A phenylalanine lay exposed on a β-sheet of the phage tail terminator protein from Neisseriaceae, at a site that also took in a leucine-rich helix and two proline-bearing loops. A helical minibinder of 64 residues rested its first helix along this surface.

Target sequence: MSLAMHDNMLAVYPHILERLRGVQGVKAVKEIGELAELVSQLREKRKTAPLDGAVYVVFGGAEIAGEAGKSRQIKQTLYFTFVLCRTYVSGNRSTLYDTGAVLTAIQSAFQGWDAGKDVAAGTFRRTASPPIEYNDGFAFYPIAFAVDVVTVNPV

Starting binder sequence: DENGFLFILLYVIFYEKIEIIAKQPDAKKKGKELKKLIKEFLDNGYISQSIYDRLMELIKELIG

In silico complex, binder last:
């Protein structure tokens, strides 16, 4: 029986997006394009305004975690960073406390979550994340997770 | 600033790569390769000097 993650190491990805959309306080879920697309936007001076309450999903890459079946089964750890964007030009005093609630809701939704044996080889776990970043009129709050997957090489 | 937003997203991507590399047994070799990539991105104008400097500090902290 073939599992979805055997043929696509990122089979879990649509499930991540759907779960984030269900988290209280997450007002939008945005995928980050490929690195080249972000660079192209900068070079063409296309301005993309940050959205308050949006979570930007960053795939941080994969790390080899093991092999089995005469090296036909490869276990990898996938890293995802969710970047919560908050704007503060609205003058709302409660942004940090409210932000803490949203980050906690994201953590509760993902820590220990089993997305399904078809798409993941275990549960999500919190990992280290980049520090908080401020810019004019907005702040970024990264929160990161890891999950294991297994791919299968054909014989 | 909207450009600052894009720079911070690029920073997150590179941060995650550095974190992954730092955990590998060949971290020094892969760190050397990542330094070259970050320098190339600086030279082509894809990242700012400020972001480049922050990424280089992170590499030194995690990998040496």
């Amino acid at each position: 029986m073939s599992l979805a993650m055997h043929d696509n190491m990122l089979a879990v990805y649509p499930h991540i997006l759907e779960r984030l959309r269900g988290v209280q306080g997450v007002k939008a879920v945005k995928e980050i394009g490929e690195l080249a697309e972000l660079v192209s936007q900068l070079r063409e001076k296309r301005k993309t305004a940050p959205l308050d309450g949006a979570v930007y999903v960053v795939f941080g890459g994969a790390e080899i975690a093991g092999e089995a079946g005469k090296s036909r089964q490869i276990k990898q750890t996938l890293y995802f960073t969710f970047v919560l964007c908050r704007t503060y030009v609205s003058g709302n005093r409660s942004t940090l406390y409210d932000t803490g609630a949203v980050l906690t809701a994201i953590q509760s939704a993902f820590q220990g979550w089993d997305a399904g044996k078809d798409v993941a080889a275990g549960t999500f776990r919190r990992t280290a994340s980049p520090p908080i970043e401020y810019n004019d009129g907005f702040a970024f709050y990264p929160i990161a997770f890891a999950v294991d997957v297994v791919t299968v090489n054909p014989v | 600033d909207e450009n600052g937003f894009l720079f911070i997203l690029l920073y997150v991507i590179f941060y995650e790569k550095i974190e992954i590399i730092a955990k590998q047994p060949d971290a020094k070799k892969k760190g050397k390769e990542l330094k070259k990539l970050i320098k190339e991105f600086l030279d082509n104008g894809y990242i700012s000097q400020s972001i480049y400097d922050r990424l280089m500090e992170l590499i030194k902290e995690l990998i040496g």

All structures and effects on binding described here were computed by a predictive model, and none was measured at the bench. Each round made one or two replacements in the running best, initially the starting binder. Residues belong to the binder unless marked as the target's.

## Round 1: I8F

I8, in the first helix, lay against target E133 and F140. Once I8F was in the sequence, predicted affinity was higher, and this variant became the running best. F8 kept both neighbours and also reached target P142, so the larger ring probably covered the sheet more fully.

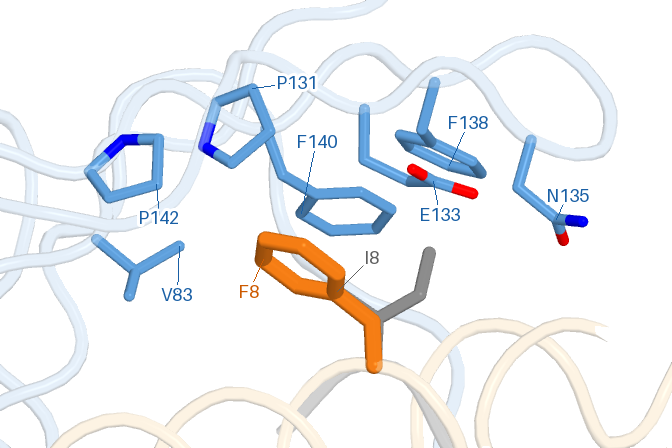
I8F near target E133, F140 and P142, with the old side chain in gray, the new one in orange and target residues in blue. In every panel, a dashed line is a polar contact in that particular model; some don't hold up in repeat predictions, and the text doesn't count them.

## Round 2: R54E

R54, in the third helix, formed a salt bridge with target E133. Where R54E was made, the binder's modelled affinity slipped, and R54 stayed. E54 had no stable contact with the target. The charge reversal likely turned attraction to target E133 into repulsion.

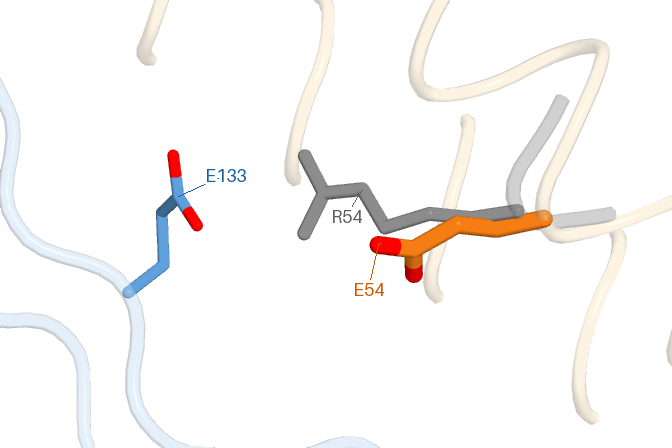
R54E beside target E133.

## Round 3: F5M and F41P

F5 touched target P50, Y56 and F140, while F41, in the second helix, touched target L35 and V39. In comparison to the running best, the binder carrying F5M and F41P showed a predicted loss of affinity and was set aside. M5 kept those partners and added target T48, but P41 lost its hold on the target. Proline removes the aromatic ring and can distort a helix, making it a plausible cause, though neither replacement was tested alone.

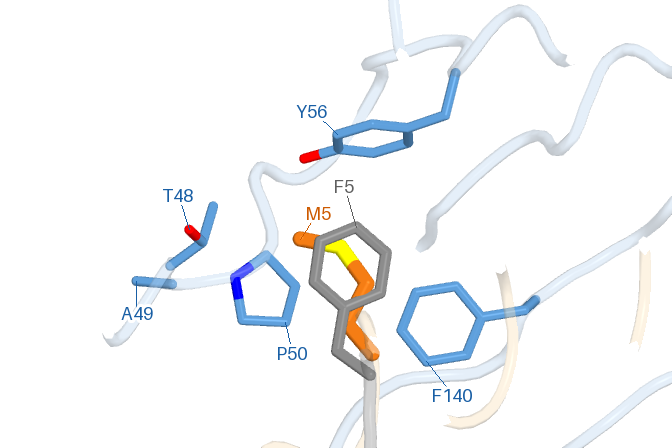
F5M among target T48, P50, Y56 and F140.

## Round 4: F41V

This time only F41, the ring against target L35 and V39, was replaced. With the binder modified through F41V, its computed affinity fell sharply, and F41 was retained. The variant could not be placed reliably on the target. Valine may be too short to reach the target helix, although that does not explain why the variant with proline here suffered less.

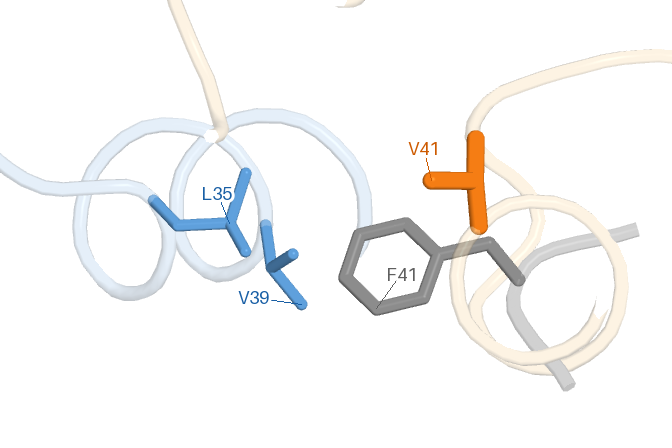
F41V laid onto the earlier design's pose, near target L35 and V39.

## Round 5: D1Y and F41Y

The terminal D1 only grazed target N135 and D136, and F41 leaned on target L35 and V39. After D1Y and F41Y, predicted affinity roughly held, leaving the running best as it was. Y1 settled against target D136, and Y41 kept both of the phenylalanine's partners. Position 41 appeared to need an aromatic ring and to have room for a hydroxyl.

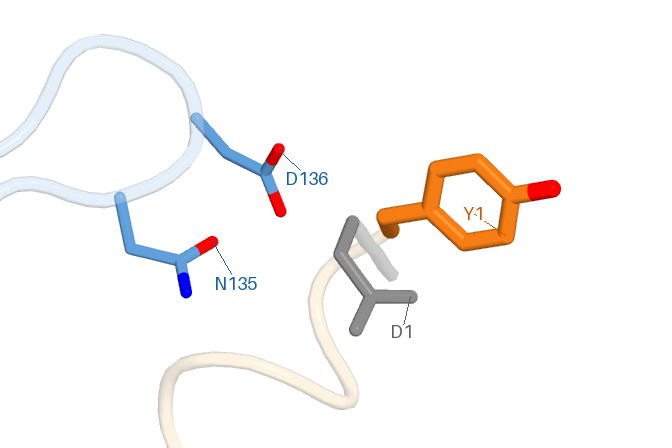
D1Y next to target N135 and D136.

## Round 6: F8H

F8 covered target E133, F140 and P142. F8H made modelled binding much weaker and was dropped. No dependable bound arrangement emerged. Histidine is smaller and more polar than phenylalanine, and even isoleucine had supported a complex, which suggests that this position needed hydrophobicity more than a ring as such.

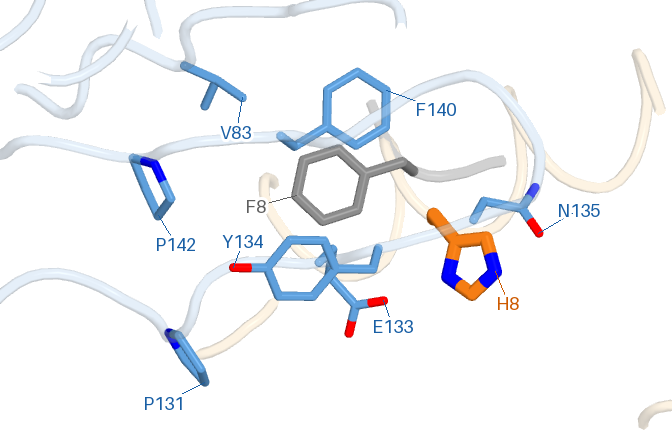
F8H with target V83, E133, F140 and P142.

## Round 7: G4N and R54Y

G4, early in the first helix, brushed target N135, and R54 paired with target E133. Once G4N and R54Y were in the sequence, expected affinity was far lower, and neither was kept. N4 rested on target N135, Y54 found no lasting partner, and D1 came close to the like charge of target D136. That repulsion or a poor fit of either new side chain could have contributed.

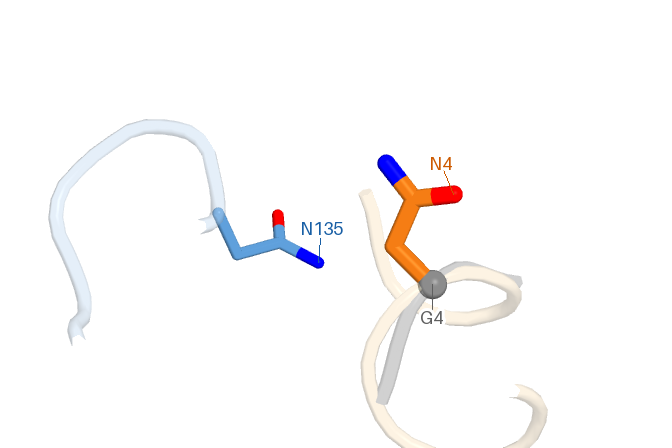
G4N beside target N135.

## Round 8: L9A

L9 nestled against target I32 and L38. Where L9A was made, predicted affinity dropped steeply, so L9 remained. The binder's position on the target became uncertain. Cutting leucine back to a methyl group probably left a gap in the hydrophobic middle of the interface.

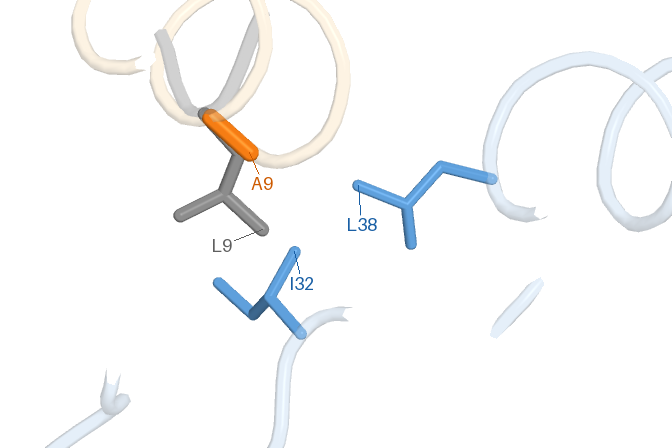
L9A facing target I32 and L38.

## Round 9: R54H

R54, the salt-bridge partner of target E133, was replaced again. Compared with the running best, the binder carrying R54H showed essentially no change in computed affinity and was not adopted. H54 made no persistent target contact, while Y46 picked up target L42. The salt bridge thus seemed dispensable, and its loss alone was unlikely to explain rounds 2 and 7.

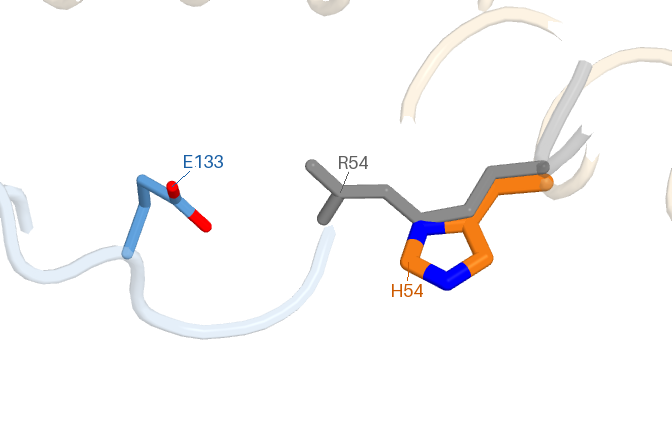
R54H beside target E133.

## Round 10: F5L and L6M

F5 sat on target P50, Y56 and F140, and L6 on target Q41, L42 and K47. The binder was modified through F5L and L6M, and its predicted affinity held about steady, so the running best stood. L5 kept the ring's partners, and M6 touched target L38, Q41, L42 and T48. Other sizeable hydrophobic side chains could apparently serve here, at least in this pairing.

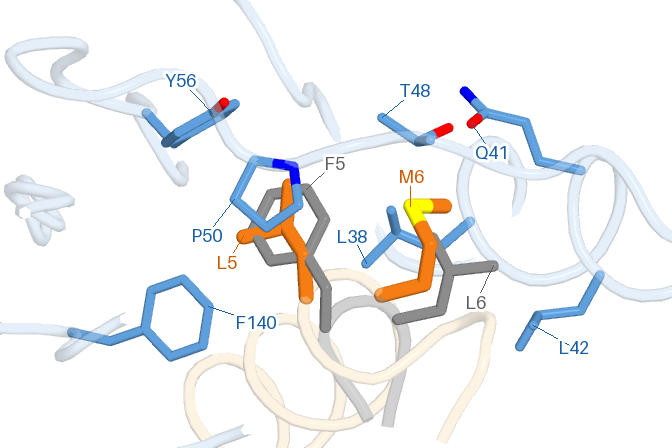
F5L and L6M with target L38, Q41, L42, P50, Y56 and F140.

## Round 11: G4H and Y46L

G4 scarcely reached target N135. Y46, in a loop, lay on target V39 and R43 and hydrogen-bonded to the latter. Following G4H and Y46L, modelled affinity stayed much the same, and neither was carried forward. H4 met target N135 and hydrogen-bonded to target E133, while L46 touched target V39 and L42. Both positions may be tolerant, or a gain at one may have offset a loss at the other.

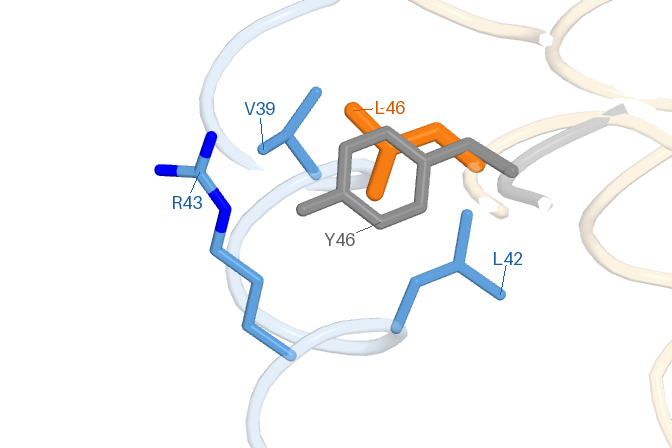
Y46L near target V39, L42 and R43.

## Round 12: L9V

L9 contacted target I32 and L38. L9V made predicted binding weaker and was discarded. V9 still reached both, but N3 lost target L42 and L10 lost target L35. Alongside the larger loss with alanine, this suggested that binding suffered progressively as the side chain shrank.

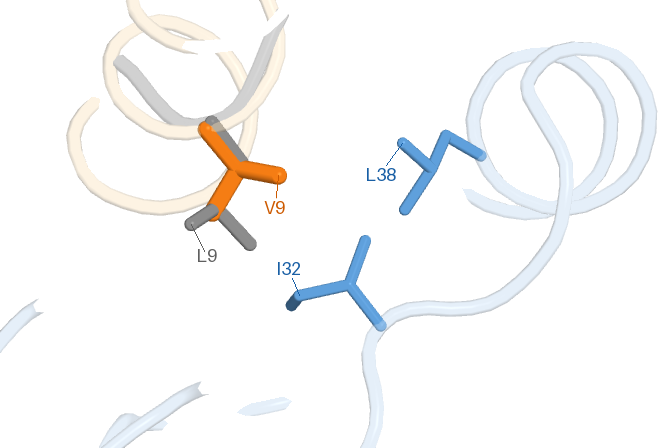
L9V facing target I32 and L38.

## Round 13: Y11K and Y15E

Y11 and Y15 both lay on target P130, and Y15 also touched target S129 and hydrogen-bonded to its backbone. Once Y11K and Y15E were in the sequence, computed affinity was much lower, and the pair was rejected. The complex could not be modelled with confidence. Charged side chains were probably poor substitutes for rings against a proline, though the share of each replacement is unknown.

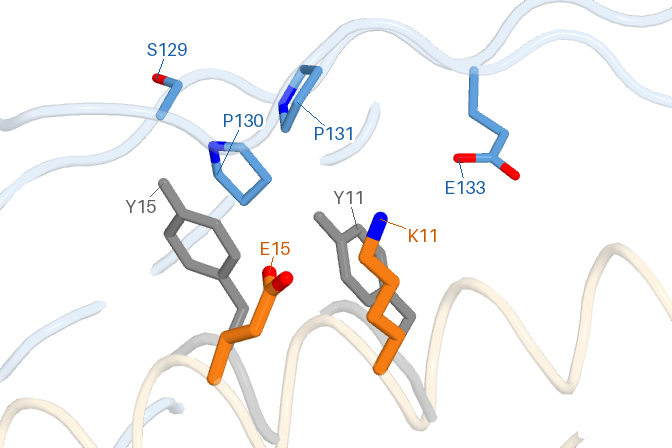
Y11K and Y15E along target S129, P130, P131 and E133.

## Round 14: E16T and Y46V

E16 lay over target G60 and hydrogen-bonded to target T81, while Y46 engaged target V39 and R43. Where E16T and Y46V were made, predicted affinity was broadly preserved, and the running best did not change. T16 touched target G60 and Y79, and V46 stayed on target V39 and R43. Both hydrogen bonds disappeared, suggesting that neither was essential.

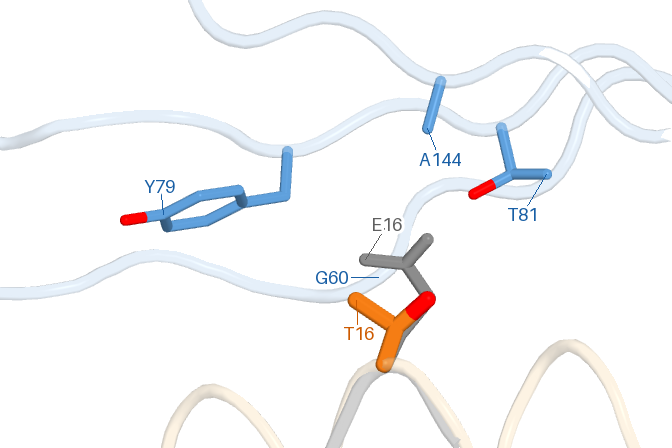
E16T with target G60, Y79 and T81.

## Round 15: L10I

L10 faced L35 and L38 on the target helix. In comparison to the running best, the binder carrying L10I showed a large gain in predicted affinity and took its place. I10 had the same partners, while F14 gained target L35, Y46 gained target L42, and the backbone of D1 hydrogen-bonded to target N135. Branching nearer the backbone may have seated the helix better, but the contacts at position 10 did not explain so large an effect.

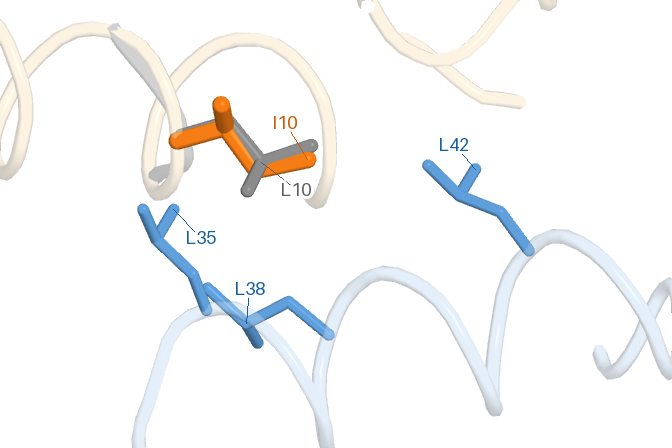
L10I near target L35, L38 and L42.

## Round 16: F5V and E16M

F5 met target P50, Y56 and F140, and E16 met target G60 and T81. With the binder modified through F5V and E16M, its expected affinity fell, and both were left behind. V5 no longer reached target P50, and D1 lost its hydrogen bond, although M16 spread over target V58, G60, Y79, F80 and T81. The short valine was a possible cause, but its effect was not isolated.

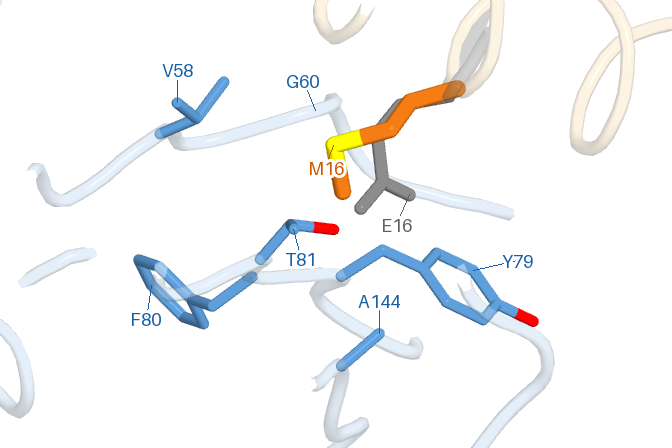
E16M over target V58, G60, Y79, F80 and T81.

## Round 17: F5N

F5, against target P50, Y56 and F140, was now replaced alone. As a result of F5N, modelled affinity decreased greatly, and F5 stayed. N5 hydrogen-bonded to the backbone of target T48 and kept target P50 and F140, but lost target Y56. The new bond presumably could not repay the cost of putting a small polar amide in a hydrophobic patch.

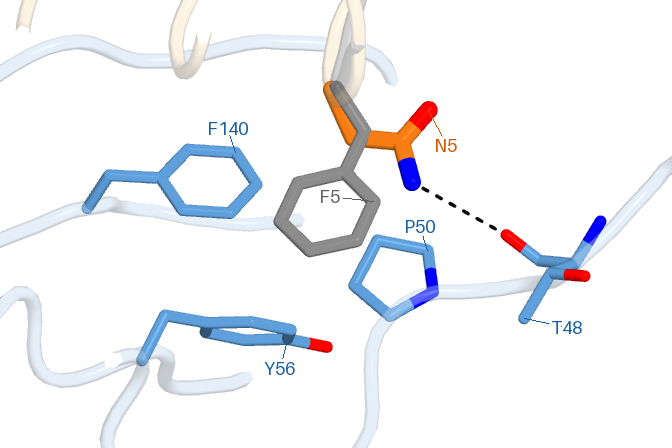
F5N among target T48, P50, Y56 and F140.

## Round 18: E16H and E19R

E16 contacted target G60 and T81, while E19 only skimmed target A128. E16H and E19R made predicted binding stronger, and both entered the running best. H16 kept target G60 and the hydrogen bond to target T81 and added target Y79, whereas R19 remained peripheral. Elsewhere, Y11 gained target P131, V12 gained target P130, and K23 formed a salt bridge with target E63. The ring's packing, reduced negative charge near target E63, or both may have helped.

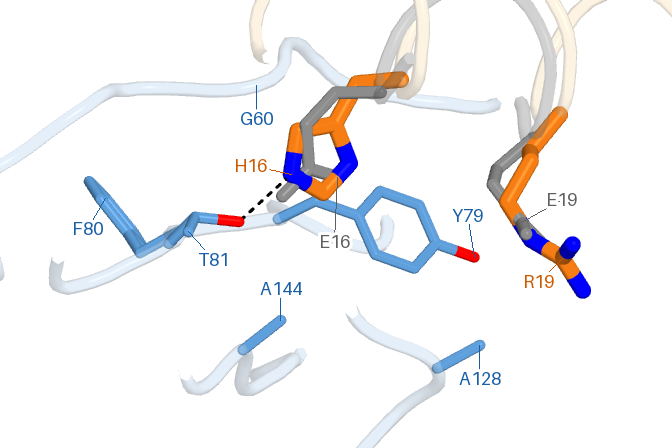
E16H and E19R with target G60, Y79, T81 and A128.

## Round 19: Y15W and K23R

Y15 rested on target S129 and P130, and K23 had a salt bridge to target E63 and a hydrogen bond to target Y79. Once Y15W and K23R were in the sequence, computed affinity was higher, and both were kept. W15 gave up the hydrogen bond to the target S129 backbone but spanned target A128 to P130, while Y11 lost target P130. R23 preserved the lysine's bonds and also lay against target E63. Broader contact at either position could account for the gain.

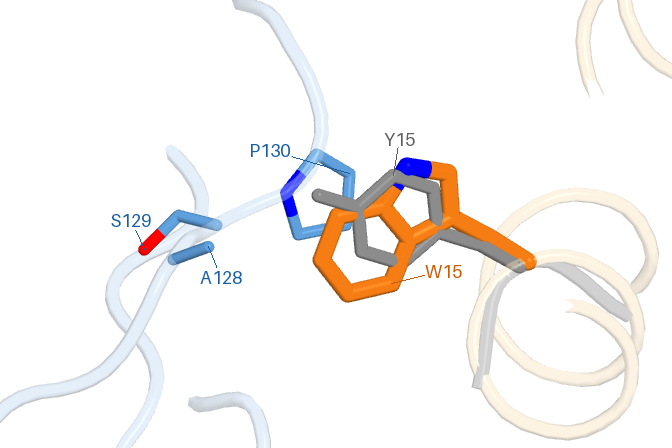
Y15W along target A128, S129 and P130.

## The resulting design

The overall best carried I8F, L10I, Y15W, E16H, E19R and K23R. It was predicted to bind far better than the start, with a confidently modelled interface.

Final binder sequence: DENGFLFFLIYVIFWHKIRIIARQPDAKKKGKELKKLIKEFLDNGYISQSIYDRLMELIKELIG

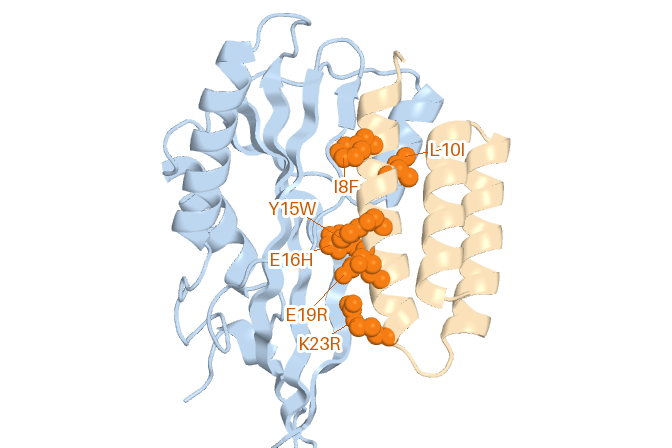
The whole final complex, with the target in pale blue, the binder in pale orange and side chains that differ from the start as orange spheres.

The predictions favored a hydrophobic helix face built on binder positions 5, 8, 9 and 10. They preferred a large nonpolar residue at 5 against target P50, Y56 and F140, phenylalanine at 8 against target F140 and P142, leucine at 9 against target I32 and L38, and isoleucine at 10 against target L35 and L38. An aromatic ring at 41 completed the cover of the target helix.

On evidence from paired replacements, they also favored aromatic residues at 11 and 15 along the target's A128 to P131 loop, histidine at 16 near target Y79, and arginines at 19 and 23, the latter beside target E63. Position 46 accepted smaller hydrophobic residues, and position 54 did not require its salt bridge. The predictions argued against polar residues at 5 or 8, shorter side chains at 9 or 41, charges at 11 and 15 together, and an acidic residue at 54 facing target E133.